Designing a minibinder against a Mycoplasmatota adenine phosphoribosyltransferase

The chemical problem at this site was to cover greasy and charged surface at once. Leucines, prolines and aromatic rings lay among aspartates, lysines and exposed loop backbone, and burying a polar group without giving it a partner generally costs energy. The target was adenine phosphoribosyltransferase from Mycoplasmatota, an enzyme of purine salvage.

Target sequence: MKTELIAQLKKTIITVKDFPKPGILFYDITPILLDPKLFDQVISVMAEVAKKSNADMIASPESRGFLFGVPLANKLKLPFVLVRKQNKLPRATFSASYDLEYGKNNVIEIHQDAIKPNSKVMIVDDLLATAGTVDAISRLVKQAKSEVVSYSFLIRLKDLGGIDKLDQTKPIDYILEY

Starting design, a three-helix minibinder of 71 residues: MSEERKRLFDKGISIAMYAFSELDKQGIKLTADEYYNKILEQAEKRGVTDLSEKEVRLILQAAAYENYLGK

Here is the predicted structure of the unmutated complex.
């Protein structure tokens, strides 16, 4: 049952205070990776979202998103799209950022040939906070003339409002909420 | 949260993200309370007012996740 999975995940995830900065609460998901049965249960929940939305590609951002997106894509026998920060990919890229009123924009990239046109892309990440990264990934998918069909996260931080930036007409799934 | 409140909250997050980046460049380390007060001050200067303590702390949480954890 999903309720039992949630309980086990909350026992497994380590909360670290004052990381990476004082006053911040960090949720360390790496112990899940040390428990293959628990990890497989998480991936299976994400796989059901992919099947329901008829996803034909999985996309995740570096670094922690890869920890879920790659195993998911492999389980489903689907292509995986590597989303990286600016200047990390070696071939021609599409780029997207979101405007910050103050300071420099965060820029992420995919290879221009990673997503063929008319693809149905599921976005997978470990944690949904502000959704800035996920929103930028959605714009990369549109640059590739394709569509985001679903979103799946291990953790949602409620109260931050990030979920509202996602396409509300598509499935948005998260296993835990803090 | 109302649309106006969401916009105000997002502006606060942007301000906090910028502050984290600038302090890192300068090698300045602050305590949790010092970050809180800095963000409150910077937000007020830019018209983001009437933030509760909880909202400021959520803004800091979101900004740190965005800047340092890619979220």
């Amino acid at each position: 049952m999903k309720t039992e999975l949630i309980a086990q995940l909350k026992k497994t995830i380590i909360t670290v205070k004052d990381f990476p900065k004082p006053g911040i609460l960090f949720y360390d998901i790496t112990p899940i990776l040390l428990d293959p049965k628990l990890f497989d249960q998480v991936i299976s929940v994400m796989a059901e979202v992919a099947k329901k939305s008829n996803a034909d590609m999985i996309a995740s951002p570096e670094s922690r998103g890869f920890l879920f997106g790659v195993p998911l894509a492999n389980k489903l026998k689907l292509p995986f799209v590597l989303v990286r920060k600016q200047n990390k990919l070696p071939r021609a890229t599409f780029s997207a950022s979101y405007d910050l009123e103050y300071g420099k924009n965060n820029v992420i990239e995919i290879h221009q040939d990673a997503i063929k046109p008319n693809s149905k892309v599921m976005i997978v990440d470990d944690l949904l906070a502000t959704a800035g990264t996920v929103d930028a990934i959605s714009r990369l998918v549109k640059q590739a003339k394709s569509e985001v069909v679903s979103y799946s996260f291990l953790i949602r931080l409620k109260d931050l409002g990030g979920i509202d930036k996602l396409d509300q007409t598509k499935p948005i799934d998260y296993i835990l909420e803090y | 949260m109302s649309e106006e409140r969401k916009r105000l909250f997002d502006k606060g997050i942007s301000i906090a993200m910028y502050a984290f980046s600038e302090l890192d460049k300068q090698g300045i380390k602050l305590t949790a309370d010092e970050y809180y007060n800095k963000i409150l001050e910077q937000a007020e200067k830019r018209g983001v007012t009437d933030l509760s303590e909880k909202e400021v702390r959520l803004i800091l949480q979101a900004a740190a996740y965005e800047n340092y954890l890619g979220k």

Every structure here, and every gain, loss or lack of change, was a computational estimate and not a measurement. Each round placed mutations in the binder and compared the result with the working design, the best so far.

Round 1. K11R with K71Y was predicted to impair binding. In the first helix, Arg11 turned a packing contact with target Glu101 into a salt bridge. At the binder's tail, however, Lys71 had paired with target Asp125 and Asp126, whereas neutral Tyr71 lay against Phe26, Asp28 and Arg64. Losing those charge pairs plausibly outweighed the new one.

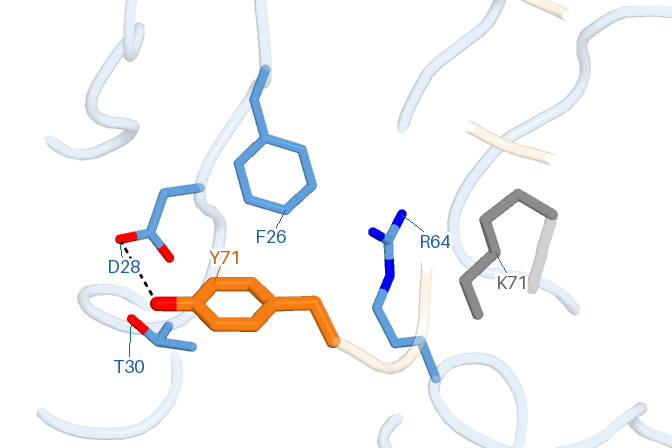
K71Y near target Phe26, Asp28 and Arg64, with the old binder laid onto the new pose, the old side chain gray, the new orange and target residues blue. Here and below, any dashes link polar atoms that lie close in one sampled model; only those that persist from model to model count as bonds in the text.

Round 2. With K6Y and E66D, the modelled interface deteriorated sharply. Tyr6 gave up lysine's salt bridge to target Asp164 for hydrogen bonds to Gly161 and Lys165. In the third helix, the shorter Asp66 kept a hydrogen bond to target Thr130 but no longer reached Tyr98. Either loss could have mattered.

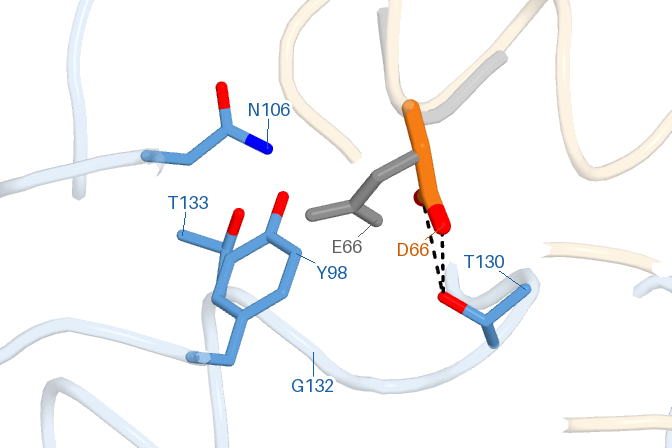
E66D beside target Tyr98, Asn106 and Thr130.

Round 3. D10Y plus L69W was expected to make a weaker binder. Tyr10 traded aspartate's salt bridge with target Lys165 for packing and hydrogen bonds to the backbone of Leu160 and Gly161. Trp69 kept leucine's contact with target Phe26 and added Arg64, while binder Lys71 lost its packing against Asp125. The larger ring may have disturbed the tail.

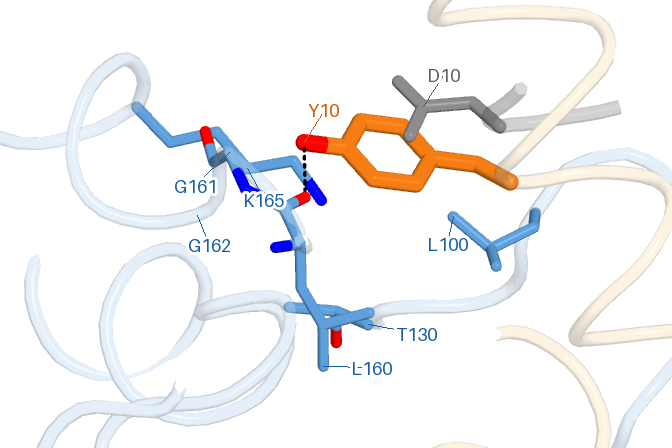
D10Y among target Thr130, Leu160, Gly161 and Lys165.

Round 4. K11L and Y65F were predicted to diminish binding greatly, and no reliable pose emerged. Lys11 had rested against target Glu101. Tyr65, in the third helix, had packed against target Phe26, Leu127 and Leu157 while hydrogen-bonding to the backbone of Leu25 and Tyr27. Phenylalanine lacks the hydroxyl, so a lost polar anchor was a reasonable suspect, though Leu11 could also have contributed.

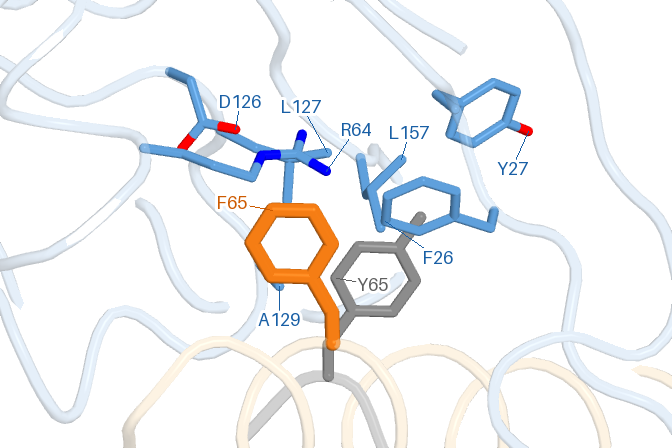
Y65F laid onto the earlier design's pose, near target Phe26, Tyr27, Leu127 and Leu157.

Round 5. The pair R46F and Y68Q was expected to give a much weaker binder. Arg46, in the second helix, had hydrogen-bonded to target Tyr102, and Tyr68 had covered target Pro20 and Lys21. Phenylalanine could not donate that bond, and glutamine offered no ring for the proline. With no trustworthy pose, these remained guesses.

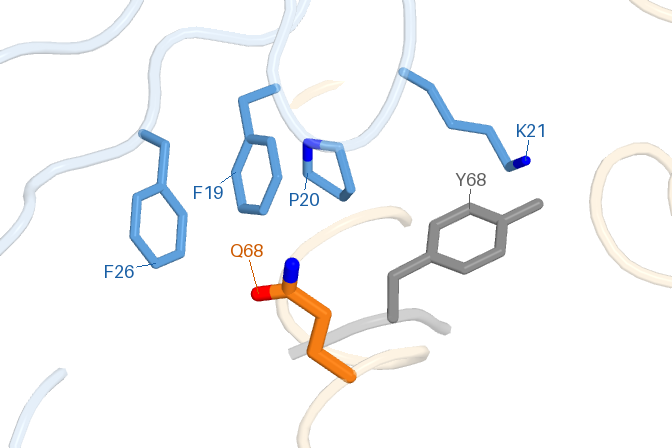
Y68Q near target Pro20, Lys21 and Phe26.

Round 6. The modelled interface deteriorated with D10E and A32L. Glu10 kept its charge but only grazed target Lys165, the former salt-bridge partner. Leu32, in the second helix, extended alanine's contact with target Pro22 to Gly23, while binder Phe20 came away from Lys21. The extra packing apparently did not make up for the losses.

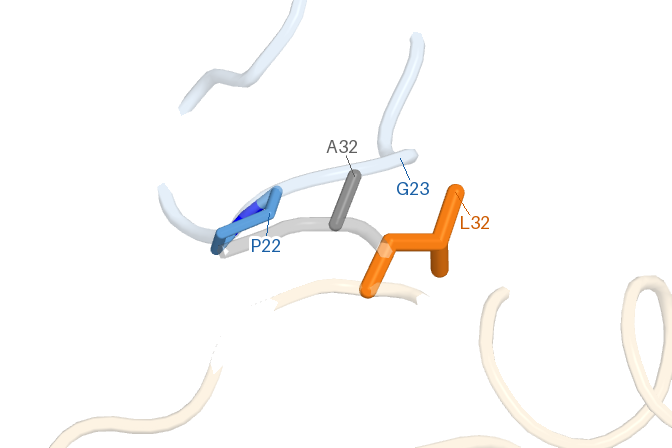
A32L beside target Pro22 and Gly23.

Round 7. Together, E66W and L69M were predicted to diminish binding. Trp66 spread across target Tyr98, Asn106, Gly132 and Thr133 but lacked glutamate's hydrogen bond to Thr130. Met69 retained target Phe26 and added Phe19. Both touched more of the target, so the amount of contact did not explain the result.

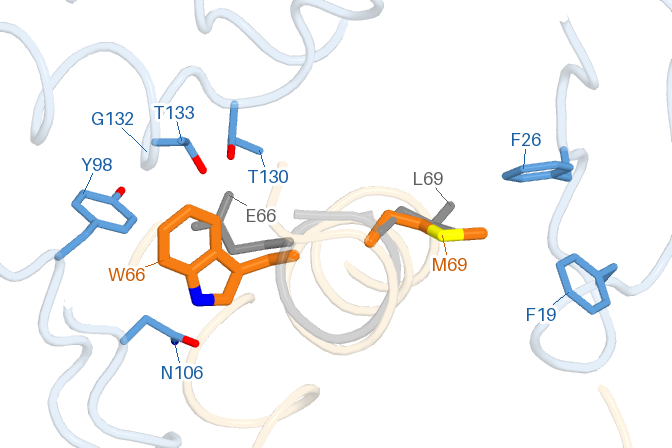
E66W and L69M with target Phe19, Phe26, Tyr98, Thr130 and Thr133.

Round 8. A32V with L69K was predicted to impair binding severely, leaving the pose uncertain. Ala32 had touched target Pro22, and Leu69 had packed against Phe26. Valine is less comfortable in a helix than alanine, and lysine brought a charge to a nonpolar contact. Either could have been costly.

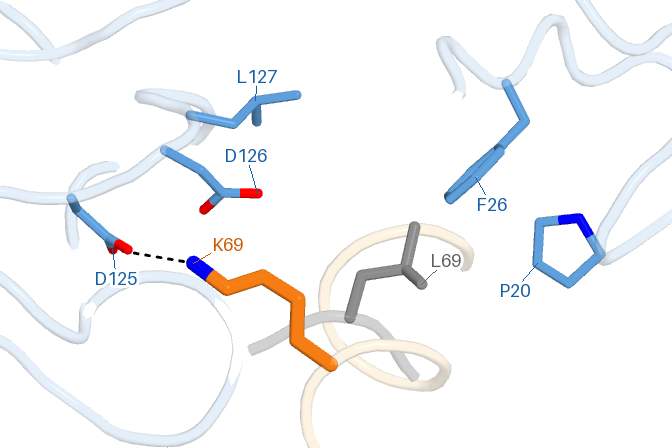
L69K near target Phe26, Asp125 and Asp126.

Round 9. Y35D and Q61Y were expected to make a far weaker binder, and the model found no dependable placement. Aspartate removed the second-helix ring that had lain on target Pro22. Tyrosine replaced the third-helix glutamine that had hydrogen-bonded to the backbone of target Leu25. Two holds on the same stretch were thus altered, perhaps more than it could tolerate.

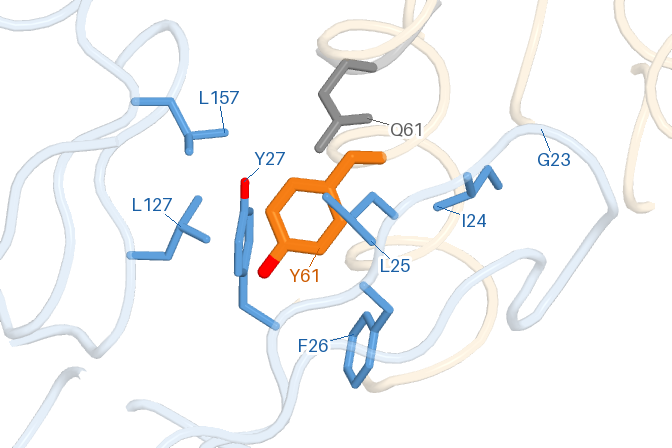
Q61Y near target Ile24, Leu25 and Tyr27.

Round 10. Combining A32L with L58Y was predicted to diminish binding sharply, without yielding a credible pose. Ala32 had sat against target Pro22, and Leu58, in the third helix, against Asp159 and Leu160. Since Leu32 had been accommodated in round 6, suspicion fell more on the bulk of Tyr58.

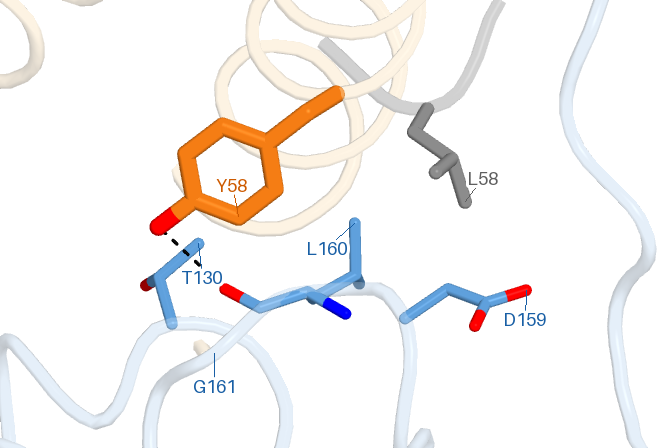
L58Y near target Asp159, Leu160 and Gly161.

Round 11. With K11E and L30M, the modelled interface deteriorated badly and the pose was unresolved. Leu30, in a loop, had only brushed target Pro22. Lys11 had lain against target Glu101, so reversing its charge may have introduced repulsion. The starting sequence remained the working design.

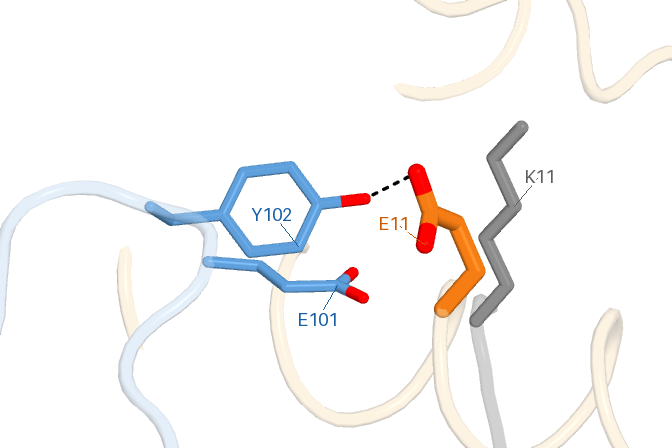
K11E near target Glu101 and Tyr102.

Round 12. A32E and A62G were predicted to improve binding. Glu32 packed against target Pro22 and Gly23, although it approached the like charge of Asp18. Gly62 drew back from target Leu160, where alanine had packed. Elsewhere, binder Met17 gained target Tyr98 and Asn105, Tyr65 exchanged Phe26 for Ile24, and Asp10 lost its salt bridge. Removing a methyl group may have let the third helix settle differently, but the contacts gave no clear explanation. Both mutations entered the working design.

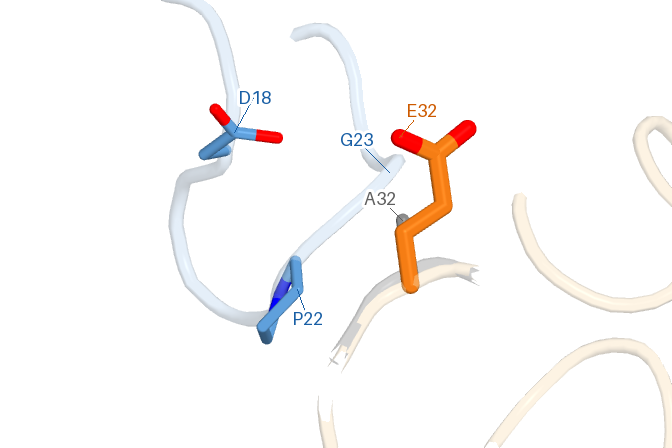
A32E beside target Asp18, Pro22 and Gly23.

Round 13. Q61K plus K71Y was expected to give a weaker binder than the new working design. Lys61 touched target Ile24 but lost glutamine's hydrogen bond to Leu25. Tyr71 moved to target Pro20 and Phe26, abandoning both the aspartate pair and the tail's backbone hydrogen bonds with Ala129, Thr130 and Ala131. Packing seemed a poor substitute for these polar links.

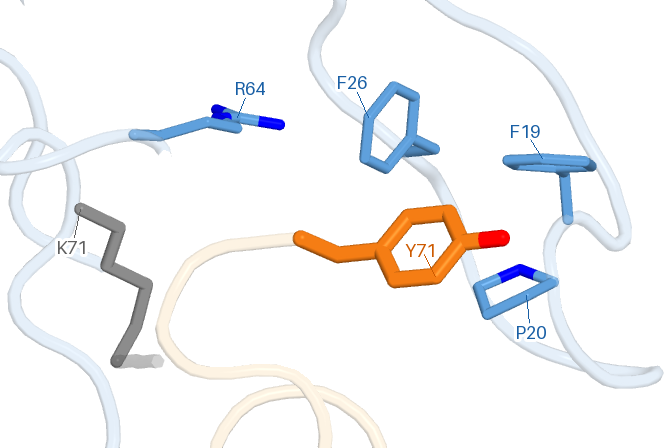
K71Y near target Pro20, Phe26 and Arg64, with the old binder laid onto the new pose.

Round 14. L58N with K71Y left predicted binding essentially unchanged, and neither was kept. Tyr71 again lost lysine's polar links and only skimmed target Arg64. Asn58 kept target Leu160 but released Asp159, which formed a salt bridge with binder Lys54. That gain may have offset the loss at the tail.

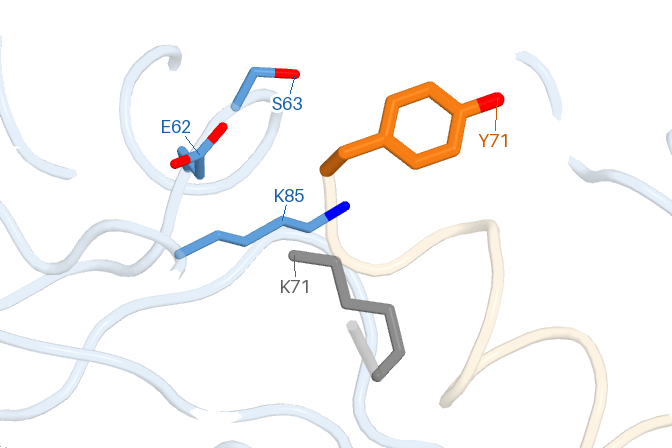
K71Y with target Glu62, Ser63 and Lys85, the old binder laid onto the new pose.

Round 15. E66L and Y68R were predicted to impair binding heavily. Leu66 still packed against target Tyr98 and Gly132 but lost the hydrogen bonds that Glu66 had made in the working design to Asn106, Thr130 and Thr133. Arg68 still covered target Pro20 and Lys21, now placing positive charge beside that lysine. Repulsion and a greasy group against polar partners were both plausible costs.

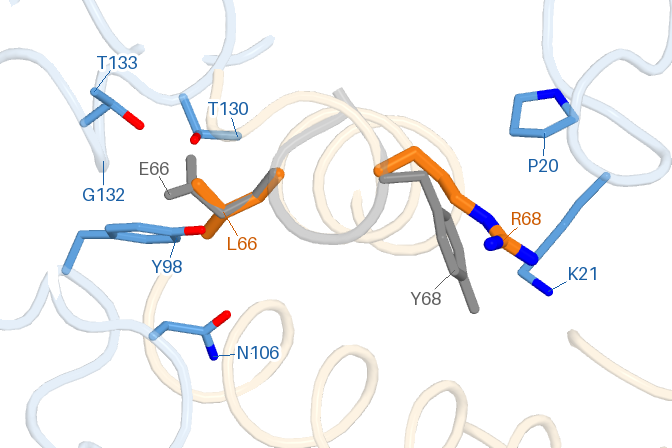
E66L and Y68R with target Pro20, Lys21, Tyr98, Thr130 and Thr133.

Round 16. The modelled interface deteriorated under F20E and Q61Y. In the first helix, Glu20 replaced phenylalanine's packing on target Lys21 with a salt bridge. Tyr61 touched target Gly23, Ile24 and Leu160 but made no hydrogen bond to Leu25. As in round 13, losing that bond accompanied the decline, though its effect was not isolated.

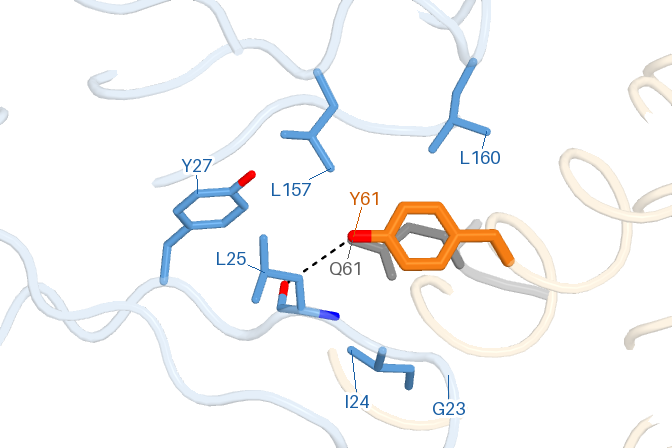
Q61Y among target Gly23, Ile24, Leu25 and Leu160.

Round 17. F9M with D24W was expected to produce a much weaker binder. Both sat in the first helix. Met9 made no lasting contact where phenylalanine had packed against target Leu160, and Trp24 merely leaned on target Lys21, with which aspartate had paired. Loosening the helix at two distant points probably contributed.

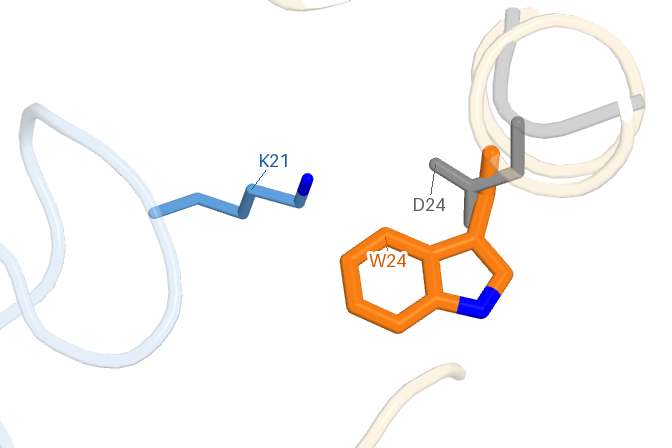
D24W beside target Lys21.

Round 18. L58N and E66S were predicted to boost binding. Asn58 again kept target Leu160 while binder Lys54 paired with Asp159. Ser66 gave up glutamate's hydrogen bonds and scarcely touched target Thr130, while binder Lys11 and Ser14 gained contacts with Tyr102. A small, neutral side chain may have spared the cost of burying a charge without adding greasy bulk, although neither mutation was tested alone. Both were carried forward.

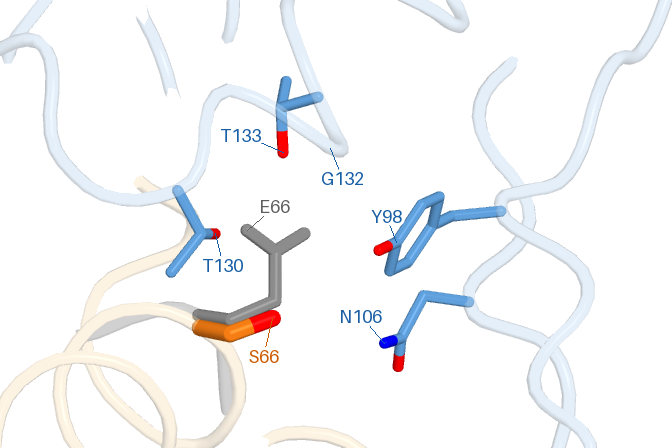
E66S near target Tyr98, Thr130 and Thr133.

That variant was the best overall. Carrying A32E, L58N, A62G and E66S, it had a confidently modelled interface and was expected to be a far stronger binder than the starting design.

Final design: MSEERKRLFDKGISIAMYAFSELDKQGIKLTEDEYYNKILEQAEKRGVTDLSEKEVRNILQGAAYSNYLGK

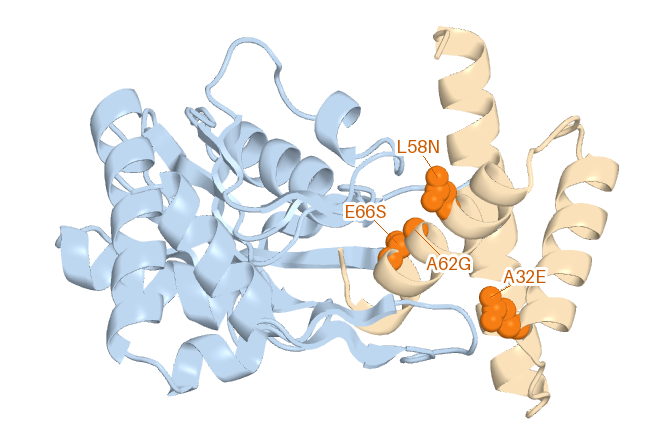
The final complex, with the target pale blue, the binder pale orange and side chains that differ from the start as orange spheres.

Because the mutations came in pairs, the lessons for single positions stayed tentative. The predictions favored a third helix that met the target's exposed backbone with hydrogen bonds, from Gln61 to Leu25 and from Tyr65 to Leu25 and Tyr27. They favored rings at binder positions 9, 35 and 68, against target Leu160, Pro22 and Pro20 respectively, and leucine at 69 against Phe26. They also favored complementary charges around these contacts: binder Lys6 with target Asp164, Asp24 with Lys21, Lys54 with Asp159, and the terminal Lys71 with Asp125 and Asp126.

Facing the target's Thr130 and Leu160, the predictions preferred modest side chains, with asparagine at binder position 58, glycine at 62 and serine at 66. Glutamate at 32 was tolerated despite nearby target Asp18. What they discouraged was bulk at 58 or 66, acid facing target Glu101, positive charge at 68 or 69, and trading an established polar anchor for a larger ring simply because it touched more surface.